The binder covers a largely helical face of the target, a DUF3718 domain-containing protein from Colwelliaceae. Nonpolar and aromatic side chains fill the middle of this surface, with an acidic loop at one edge and several basic residues toward the other. All structures and outcomes here are computed predictions, untested by experiment.

Target sequence: MKTLKALTLASITSVSLFAAFNSSAGMDPYIESALINVCKSAQSDDLGEMRSTIKGYHLNEKTVAMKVVCNGENIINFAENSGAHTTASHLEKRLGSREIVDLAQSYAVNF

Starting binder, an 83-residue minibinder: SKLEKIIEKIKEIIKKKNASKEAIKEIIEKLKKVLPNPDLAMFLDMILASLDDDDDDDDDDDDDLEALLKFLLKLSQKAEKKQ

The two are predicted to dock like this:
């Protein structure tokens, strides 16, 4: 039992150590803060605030709508479930006919 | 040292006011190869996706491209200090 775990640990030590160390430091504090701020701006139901926040992080609204997950929900659903119907409707219109293309990655934050 | 070369390239582009989507995409691809942080790579991929979206005119302003280069410079400099 311990010998099997030791063999597994030995085979991935160099890769797992870097990945685990970076992962256990958590998401980069700047990146995490940026995504949280984007989520909260959608929750605020203030279009101006949301658009300014997304632009300030050098993103566009379609990319945010496709890829950002807030507390386990896509940001559009997060905003709708938070009662933020103005921002949710805006993001839904921006996502519009742009289907989910190349959504192999989602960028999730929990707060 | 390879990160230092990327930082100097970013500074040169900003100084010459020669920002372009193509130059920024090249820089981001180089940064992803040099910076081992998977969260950063994911965020840089999101920025790349935003640059490729021609339907969104808000992100293609020359001032926006320069601001993005300055962001990438700050990010690279922070990563260099941790090394």
């Amino acid at each position: 039992m311990k010998t099997l775990k030791a063999l597994t640990l030995a085979s991935i030590t160099s890769v797992s150590l870097f990945a685990a160390f970076n992962s256990s430091a958590g998401m980069d504090p700047y990146i995490e803060s940026a995504l949280i701020n984007v989520c909260k701006s959608a929750q605020s139901d203030d279009l101006g605030e949301m658009r300014s926040t997304i632009k300030g992080y050098h993103l566009n609204e379609k990319t945010v709508a496709m890829k950002v997950v807030c507390n386990g929900e896509n940001i559009i659903n997060f905003a709708e479930n938070s009662g933020a119907h103005t921002t949710a409707s805006h993001l839904e219109k921006r996502l519009g006919s742009r289907e989910i293309v190349d959504l192999a990655q989602s960028y999730a934050v929990n707060f | 040292s390879k990160l230092e070369k990327i930082i100097e390239k970013i500074k040169e582009i900003i100084k010459k006011k020669n920002a372009s989507k193509e130059a920024i995409k090249e820089i981001i691809e180089k940064l992803k190869k040099v910076l081992p942080n998977p969260d950063l790579a994911m965020f840089l991929d999101m920025i790349l996706a935003s640059l490729d979206d021609d339907d969104d005119d808000d992100d293609d302003d020359d001032d926006d491209l320069e601001a993005l280069l300055k962001f990438l410079l700050k990010l690279s400099q922070k990563a260099e200090k941790k090394q």

At the start, the binder's third helix lays Met42, Phe43 and Met46 across the middle, while its fourth helix meets target Tyr30 and His58. An aspartate-rich loop between these helices faces the basic edge. Each design makes one substitution in the best design so far and is compared with it.

## Design 1: Lys74→Phe

With Lys74→Phe, the binder is predicted to hold the target more firmly. Lys74, on the fourth helix, has no stable contact with the target. The phenylalanine rests against target Tyr30, and binder Leu75 now touches that ring too. The gain likely comes from enclosing the tyrosine in nonpolar side chains. This becomes the best design so far.

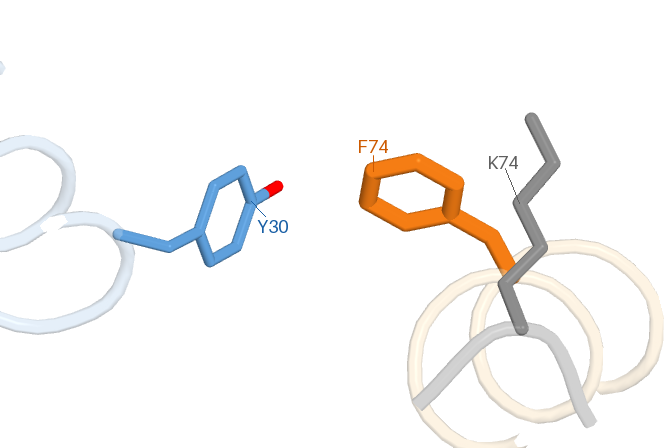
Lys74→Phe beside target Tyr30, with the old side chain in gray, the new one in orange and target residues in blue. The close-ups each come from a single predicted structure, whose polar contacts are dashed; a bond that most other predictions lack is treated as absent in the text.

## Design 2: Asp39→Glu

Computed for Asp39→Glu: weaker binding. Asp39, on the third helix, lies against target Met27 and Asp28 and hydrogen-bonds to the Asp28 backbone. Glutamate shifts to target Gly26 and Met27, bonding to the Met27 backbone instead, and binder Phe43 loses touch with target Tyr57. The charge is unchanged, so the extra length is the likely problem. Asp39 stays.

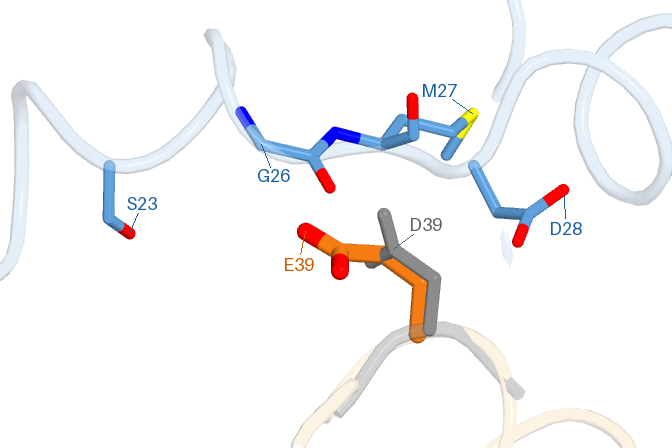
Asp39→Glu with target Ser23, Gly26, Met27 and Asp28.

## Design 3: Asp45→Phe

With Asp45→Phe introduced, predicted affinity falls. On the third helix, old and new side chains alike only graze target Tyr107, although binder Phe71 picks up target Tyr57. These contacts don't explain the drop, and Asp45 is kept.

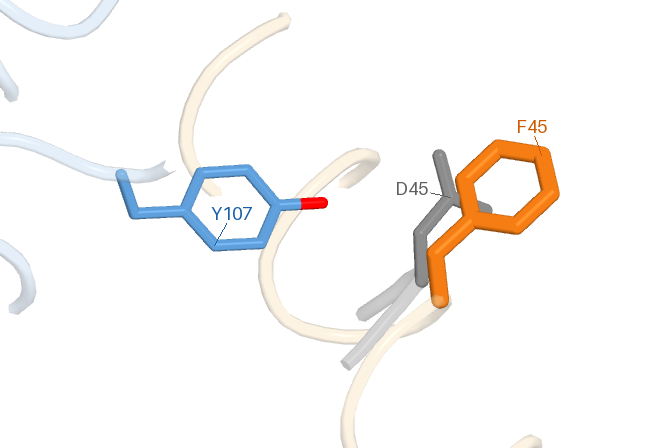
Asp45→Phe near target Tyr107.

## Design 4: Lys78→Arg

Lys78→Arg is predicted to bind far more tightly than the best design so far. Lys78, on the fourth helix, already lies against target Tyr30. Arginine keeps that contact and adds a salt bridge to target Asp28, while binder Asp39 gains contact with target Ile31. Arginine's longer reach and flat, charged tip plausibly let it serve the ring and the carboxylate at once. Arg78 is carried forward alongside Phe74.

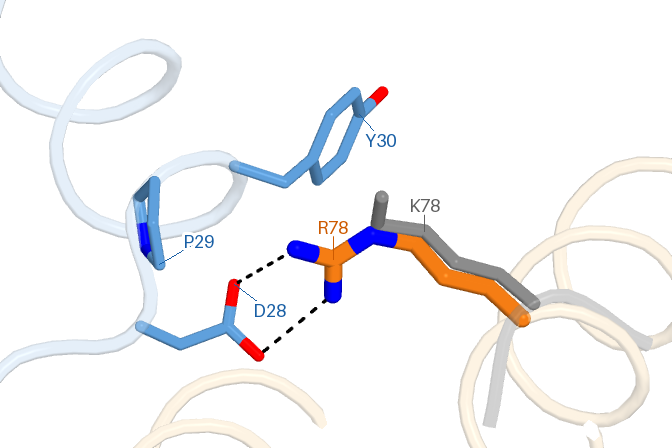
Lys78→Arg with target Asp28, Pro29 and Tyr30.

## Design 5: Phe71→Met

Under Phe71→Met, affinity is expected to decrease. Both side chains reach from the fourth helix to target Tyr30 and His58. With methionine, however, binder Arg78 loses Tyr30, binder Asp39 loses target Ile31, and binder Ser50 loses its hydrogen bond to target Thr63. A rigid ring may seat the binder better than a flexible chain does. Phe71 remains.

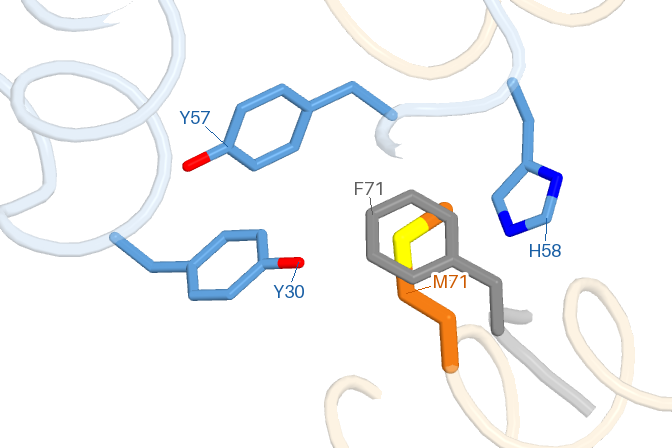
Phe71→Met with target Tyr30, Tyr57 and His58.

## Design 6: Asp64→Glu

With Asp64→Glu, the modelled binder holds the target about as firmly as before. Either acid forms a salt bridge from the fourth helix to target Lys55, whose flexible side chain can presumably accommodate both lengths. The best design so far keeps Asp64.

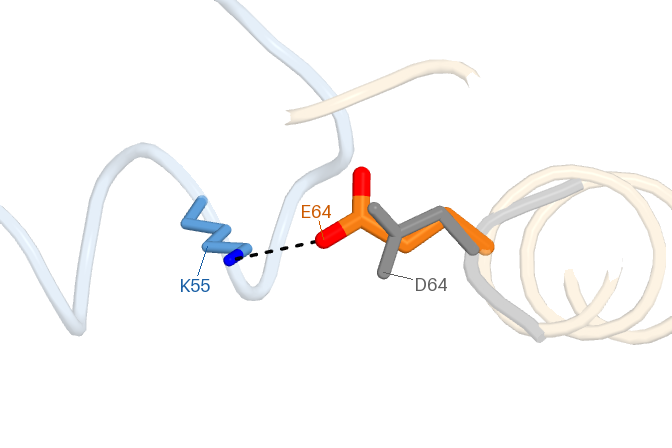
Asp64→Glu opposite target Lys55.

## Design 7: Leu68→Thr

The computed result for Leu68→Thr is weaker binding. Leu68, on the fourth helix, sits against target His58, which the shorter, more polar threonine hardly reaches. Lost nonpolar cover over the histidine probably outweighs a new contact between binder Phe71 and target Tyr57. Leu68 stays.

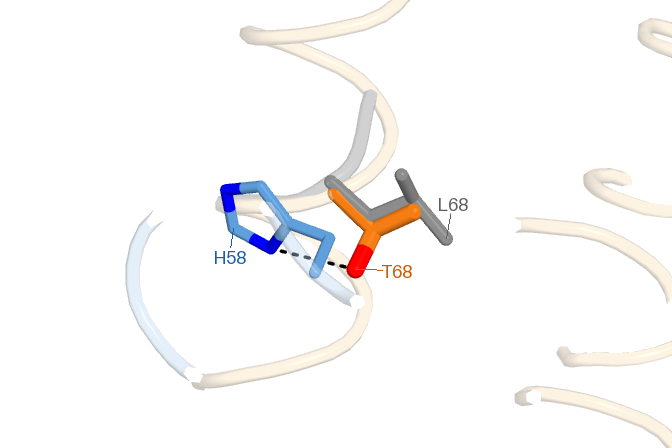
Leu68→Thr beside target His58.

## Design 8: Met46→Leu

With Met46→Leu introduced, predicted affinity holds roughly steady. From the third helix, both residues touch target Leu59, Thr63, Lys67 and Tyr107, so leucine seems to fill the space adequately. Nearby hydrogen bonds reshuffle: the backbones of binder Met42 and Ser50 gain bonds to target Tyr107 and Asn60 respectively, while Ser50 loses its bond to Thr63. Met46 is retained.

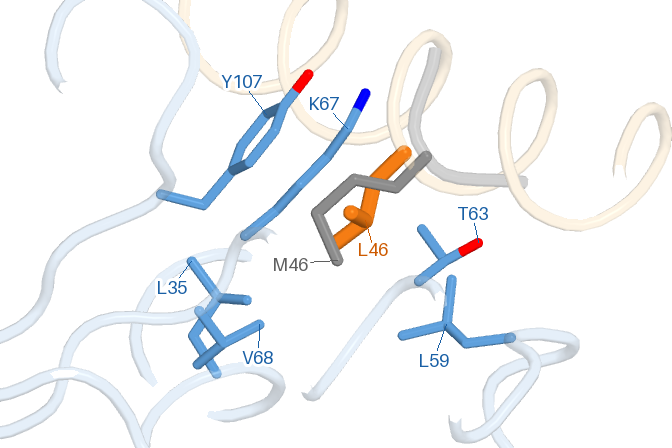
Met46→Leu among target Leu35, Leu59, Thr63, Lys67, Val68 and Tyr107.

## Design 9: Asp57→Gly

Asp57→Gly is probably indistinguishable from the best design so far in predicted binding. This position in the binder's acidic loop makes no lasting contact with the target as either residue, which fits the lack of an effect. The substitution is not carried forward.

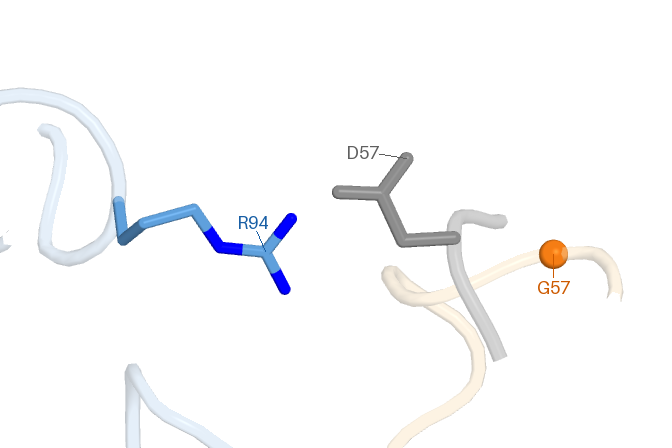
Asp57→Gly with target Arg94.

## Design 10: Ser50→Thr

Given Ser50→Thr, affinity is predicted to decrease. Ser50, on the third helix, nestles against target Leu59 and Asn60 and hydrogen-bonds to both the Asn60 backbone and target Thr63. Threonine keeps everything except the Thr63 bond. Its added methyl may hinder the hydroxyl's placement in a tight spot, since losing that bond carried no net cost in design 8. Ser50 stays.

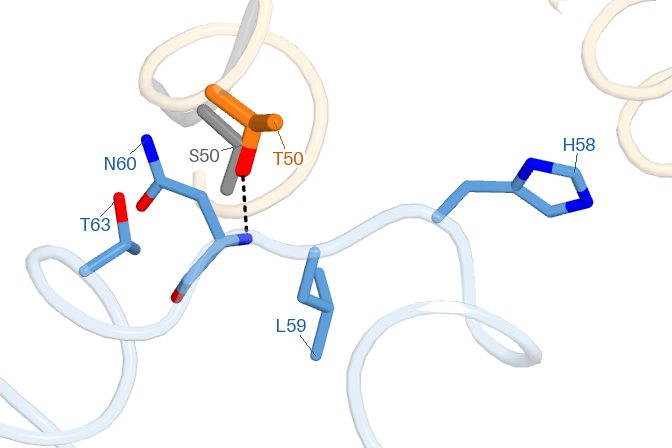
Ser50→Thr with target His58, Leu59, Asn60 and Thr63.

## Design 11: Asn37→Gly

With Asn37→Gly, the binder is predicted to hold the target much less firmly. Asn37, in the loop before the third helix, hydrogen-bonds to target Asp28, whereas glycine makes no stable contact. Binder Leu40 replaces Asp39 against target Ile31, and binder Phe43 and Leu75 lose target Tyr57 and Tyr30 respectively. The missing bond and a more flexible loop may together unsettle this end of the interface. Asn37 is kept.

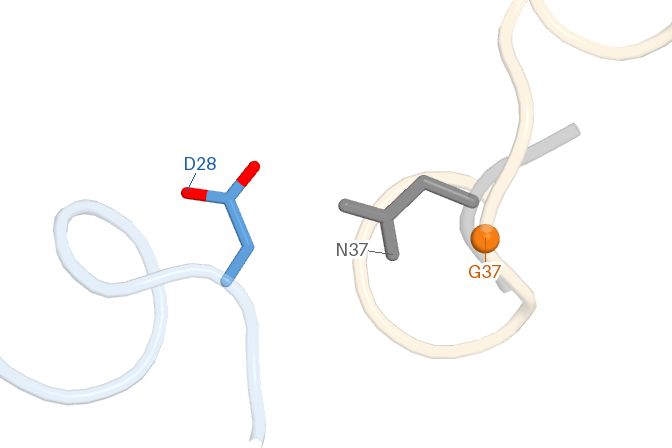
Asn37→Gly beside target Asp28.

## Design 12: Met42→Ile

Computed for Met42→Ile: looser binding. Met42 extends from the third helix to target Leu35 and Tyr107, but isoleucine reaches only Tyr107. A shorter, branched side chain apparently leaves a gap, and a salt bridge gained between binder Asp53 and target Lys62 does not make up for it. Met42 remains.

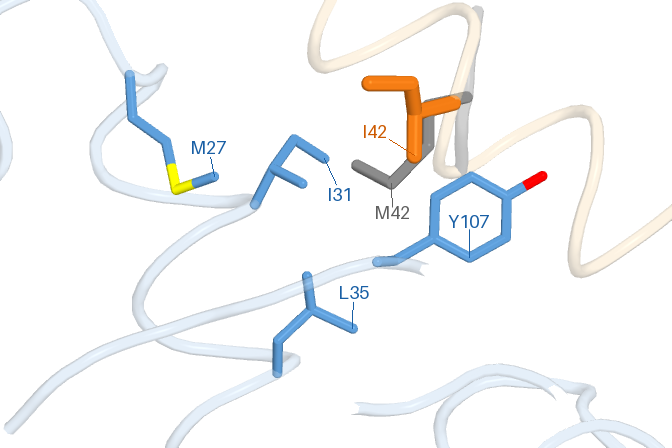
Met42→Ile with target Met27, Ile31, Leu35 and Tyr107.

## Design 13: Ser50→Leu

Once Ser50→Leu is introduced, modelled affinity falls. Leucine still touches target Leu59 and Asn60 and adds His58, but it has no hydroxyl, and serine's hydrogen bonds to the Asn60 backbone and Thr63 disappear. Taken with the threonine result, this suggests a site suited to a small polar side chain. Ser50 is retained.

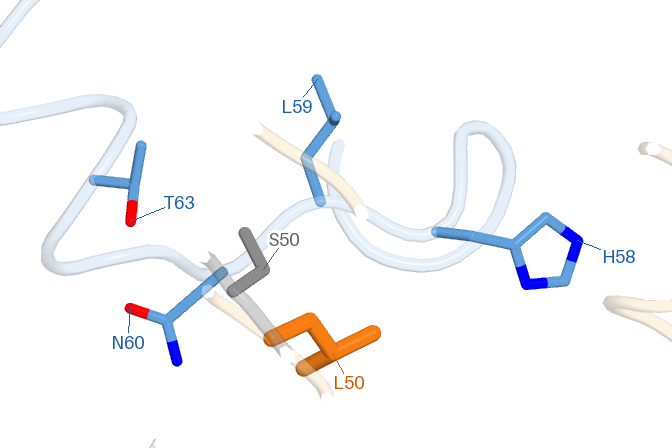
Ser50→Leu with target His58, Leu59, Asn60 and Thr63.

## Design 14: Ile47→Phe

Ile47→Phe is expected to bind far more loosely than the best design so far. Ile47, on the third helix, only brushes target Tyr57, His58 and Leu59. Phenylalanine makes fuller contact with His58 and Leu59, but binder Ser50 loses its contact with Leu59. The ring may be wedging its neighbors out of place, so added contact need not mean a better fit. Ile47 stays.

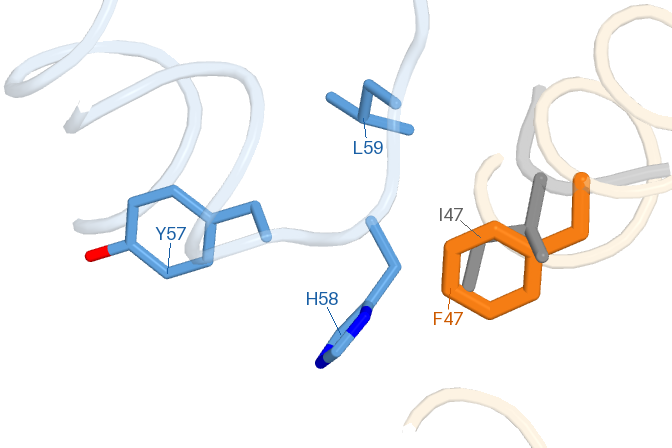
Ile47→Phe with target Tyr57, His58 and Leu59.

## Design 15: Leu75→Tyr

In the case of Leu75→Tyr, predicted affinity decreases sharply. Leu75, on the fourth helix, touches target Tyr30. Tyrosine keeps that contact, spreads onto target Asp28 and Ile31, and hydrogen-bonds to Asp28. Meanwhile binder Asn37 loses its own bond to Asp28, and binder Asp39 loses contact with Asp28 and Ile31. The larger residue seems to displace better-placed partners. Leu75 is kept.

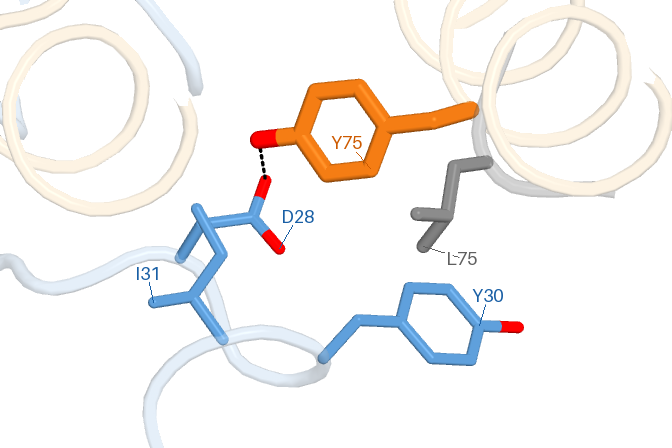
Leu75→Tyr with target Asp28, Tyr30 and Ile31.

## Design 16: Phe43→Ile

With Phe43→Ile, the binder's predicted hold on the target is much weaker. Phe43 projects from the third helix into a pocket formed by target Ile31, Ala34, Tyr57 and Leu59. Isoleucine reaches only Ile31 and Leu59, and binder Ser50 loses its bond to target Thr63. Nonpolar character alone appears insufficient without the ring's size and shape. Phe43 remains.

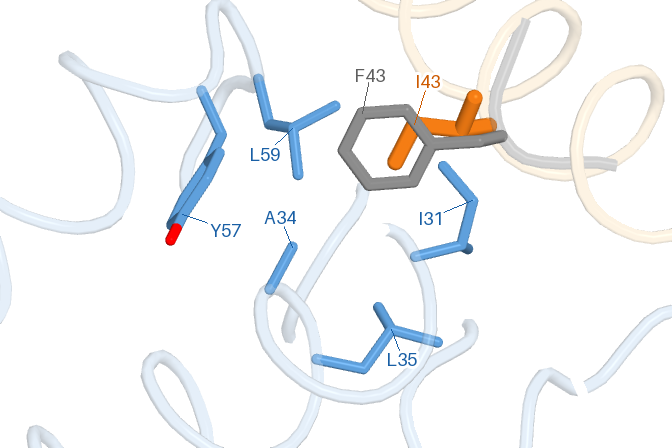
Phe43→Ile among target Ile31, Ala34, Leu35, Tyr57 and Leu59.

## Design 17: Met46→Val

The computation for Met46→Val gives far weaker binding. Valine keeps target Leu59, Thr63 and Tyr107 but misses Lys67. Binder Ser50 also loses target Leu59 and its hydrogen bonds to the Asn60 backbone and Thr63. Since leucine is tolerated here, valine is probably too short, and its branching next to the backbone suits a helix less well. Met46 stays.

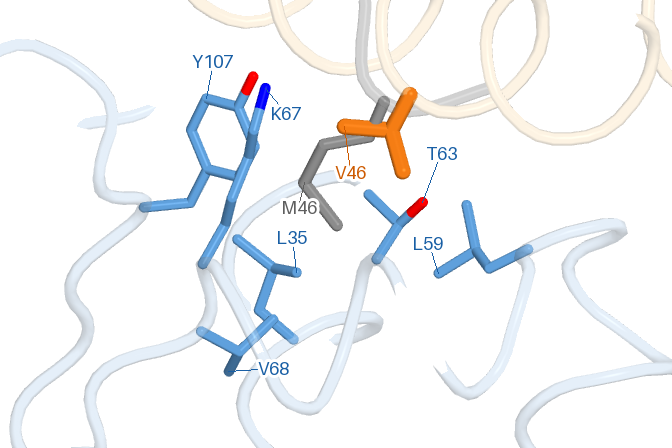
Met46→Val among target Leu35, Leu59, Thr63, Lys67, Val68 and Tyr107.

## Design 18: Phe43→Asp

With Phe43→Asp introduced, predicted affinity falls steeply. The variant cannot be placed reliably on the target, so its contacts are unknown. Aspartate would presumably underfill the pocket of target Ile31, Ala34, Tyr57 and Leu59 while burying a charge there. Phe43 is retained.

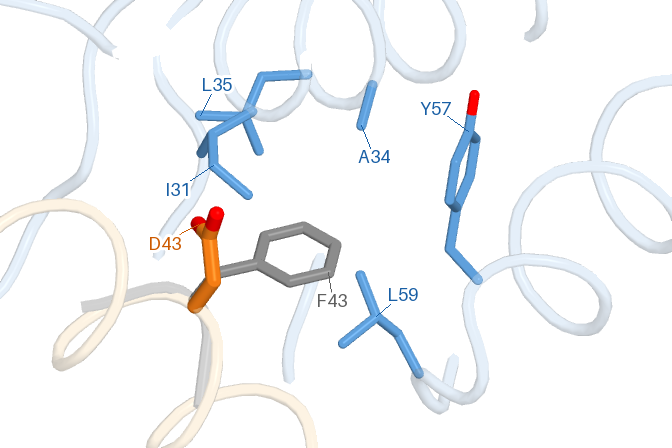
Phe43→Asp laid onto the earlier design's pose, with target Ile31, Ala34, Leu35, Tyr57 and Leu59.

## Design 19: Phe43→Tyr

Phe43→Tyr comes out far looser in predicted binding than the best design so far. Tyrosine keeps target Ile31 and hydrogen-bonds to the backbone of target Tyr57, but gives up phenylalanine's packing against Ala34, Tyr57 and Leu59. Accommodating the hydroxyl likely pulls the ring out of its seat. With the isoleucine and aspartate results, this points to a pocket selective for both shape and nonpolar character. Phe43 stays.

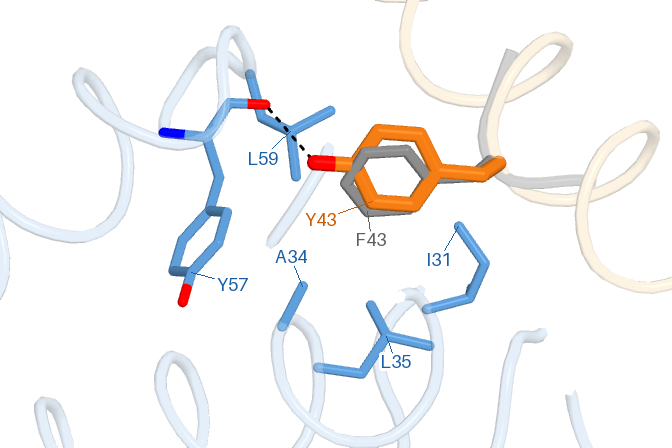
Phe43→Tyr among target Ile31, Ala34, Leu35, Tyr57 and Leu59.

## The resulting binder

The best design overall is design 4, which carries Lys74→Phe + Lys78→Arg. It is predicted to bind far better than the starting binder, and its interface is modelled with confidence.

Final sequence: SKLEKIIEKIKEIIKKKNASKEAIKEIIEKLKKVLPNPDLAMFLDMILASLDDDDDDDDDDDDDLEALLKFLLFLSQRAEKKQ

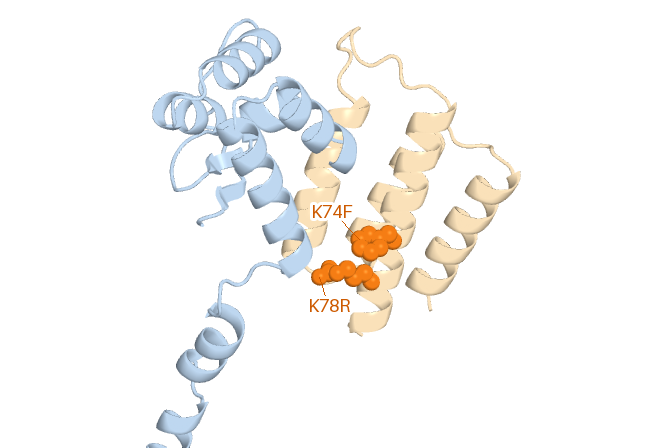
The whole final complex, with the target in pale blue, the binder in pale orange and the side chains changed by Lys74→Phe + Lys78→Arg as orange spheres.

## What this target wants

In the middle of the interface, the predictions favor closely fitted nonpolar side chains on the binder: phenylalanine at 43 for the pocket around target Ile31 and Leu59, methionine at 42 to span target Leu35 and Tyr107, and methionine or leucine at 46. Beside them, binder position 50 does best as a small serine that hydrogen-bonds to target Asn60 and Thr63.

Both predicted gains come around target Tyr30 and Asp28. The favored arrangement surrounds Tyr30 with binder Phe71, Phe74, Leu75 and Arg78, with Leu68 and Phe71 covering target His58. Target Asp28 takes a salt bridge from binder Arg78, a hydrogen bond from Asn37 and a backbone hydrogen bond from Asp39; binder Lys82 also pairs with it but is never varied. The periphery is more forgiving, as either acid works at binder position 64 and glycine is tolerated at 57.

The predictions argue against shortening the binder's nonpolar contacts at 42, 43, 46 and 68, adding a charge or hydroxyl at 43, removing the side chain at 37, swapping the ring at 71 for methionine, or adding bulk at 39, 45, 47, 50 and 75. A new contact tends not to pay when it displaces existing ones.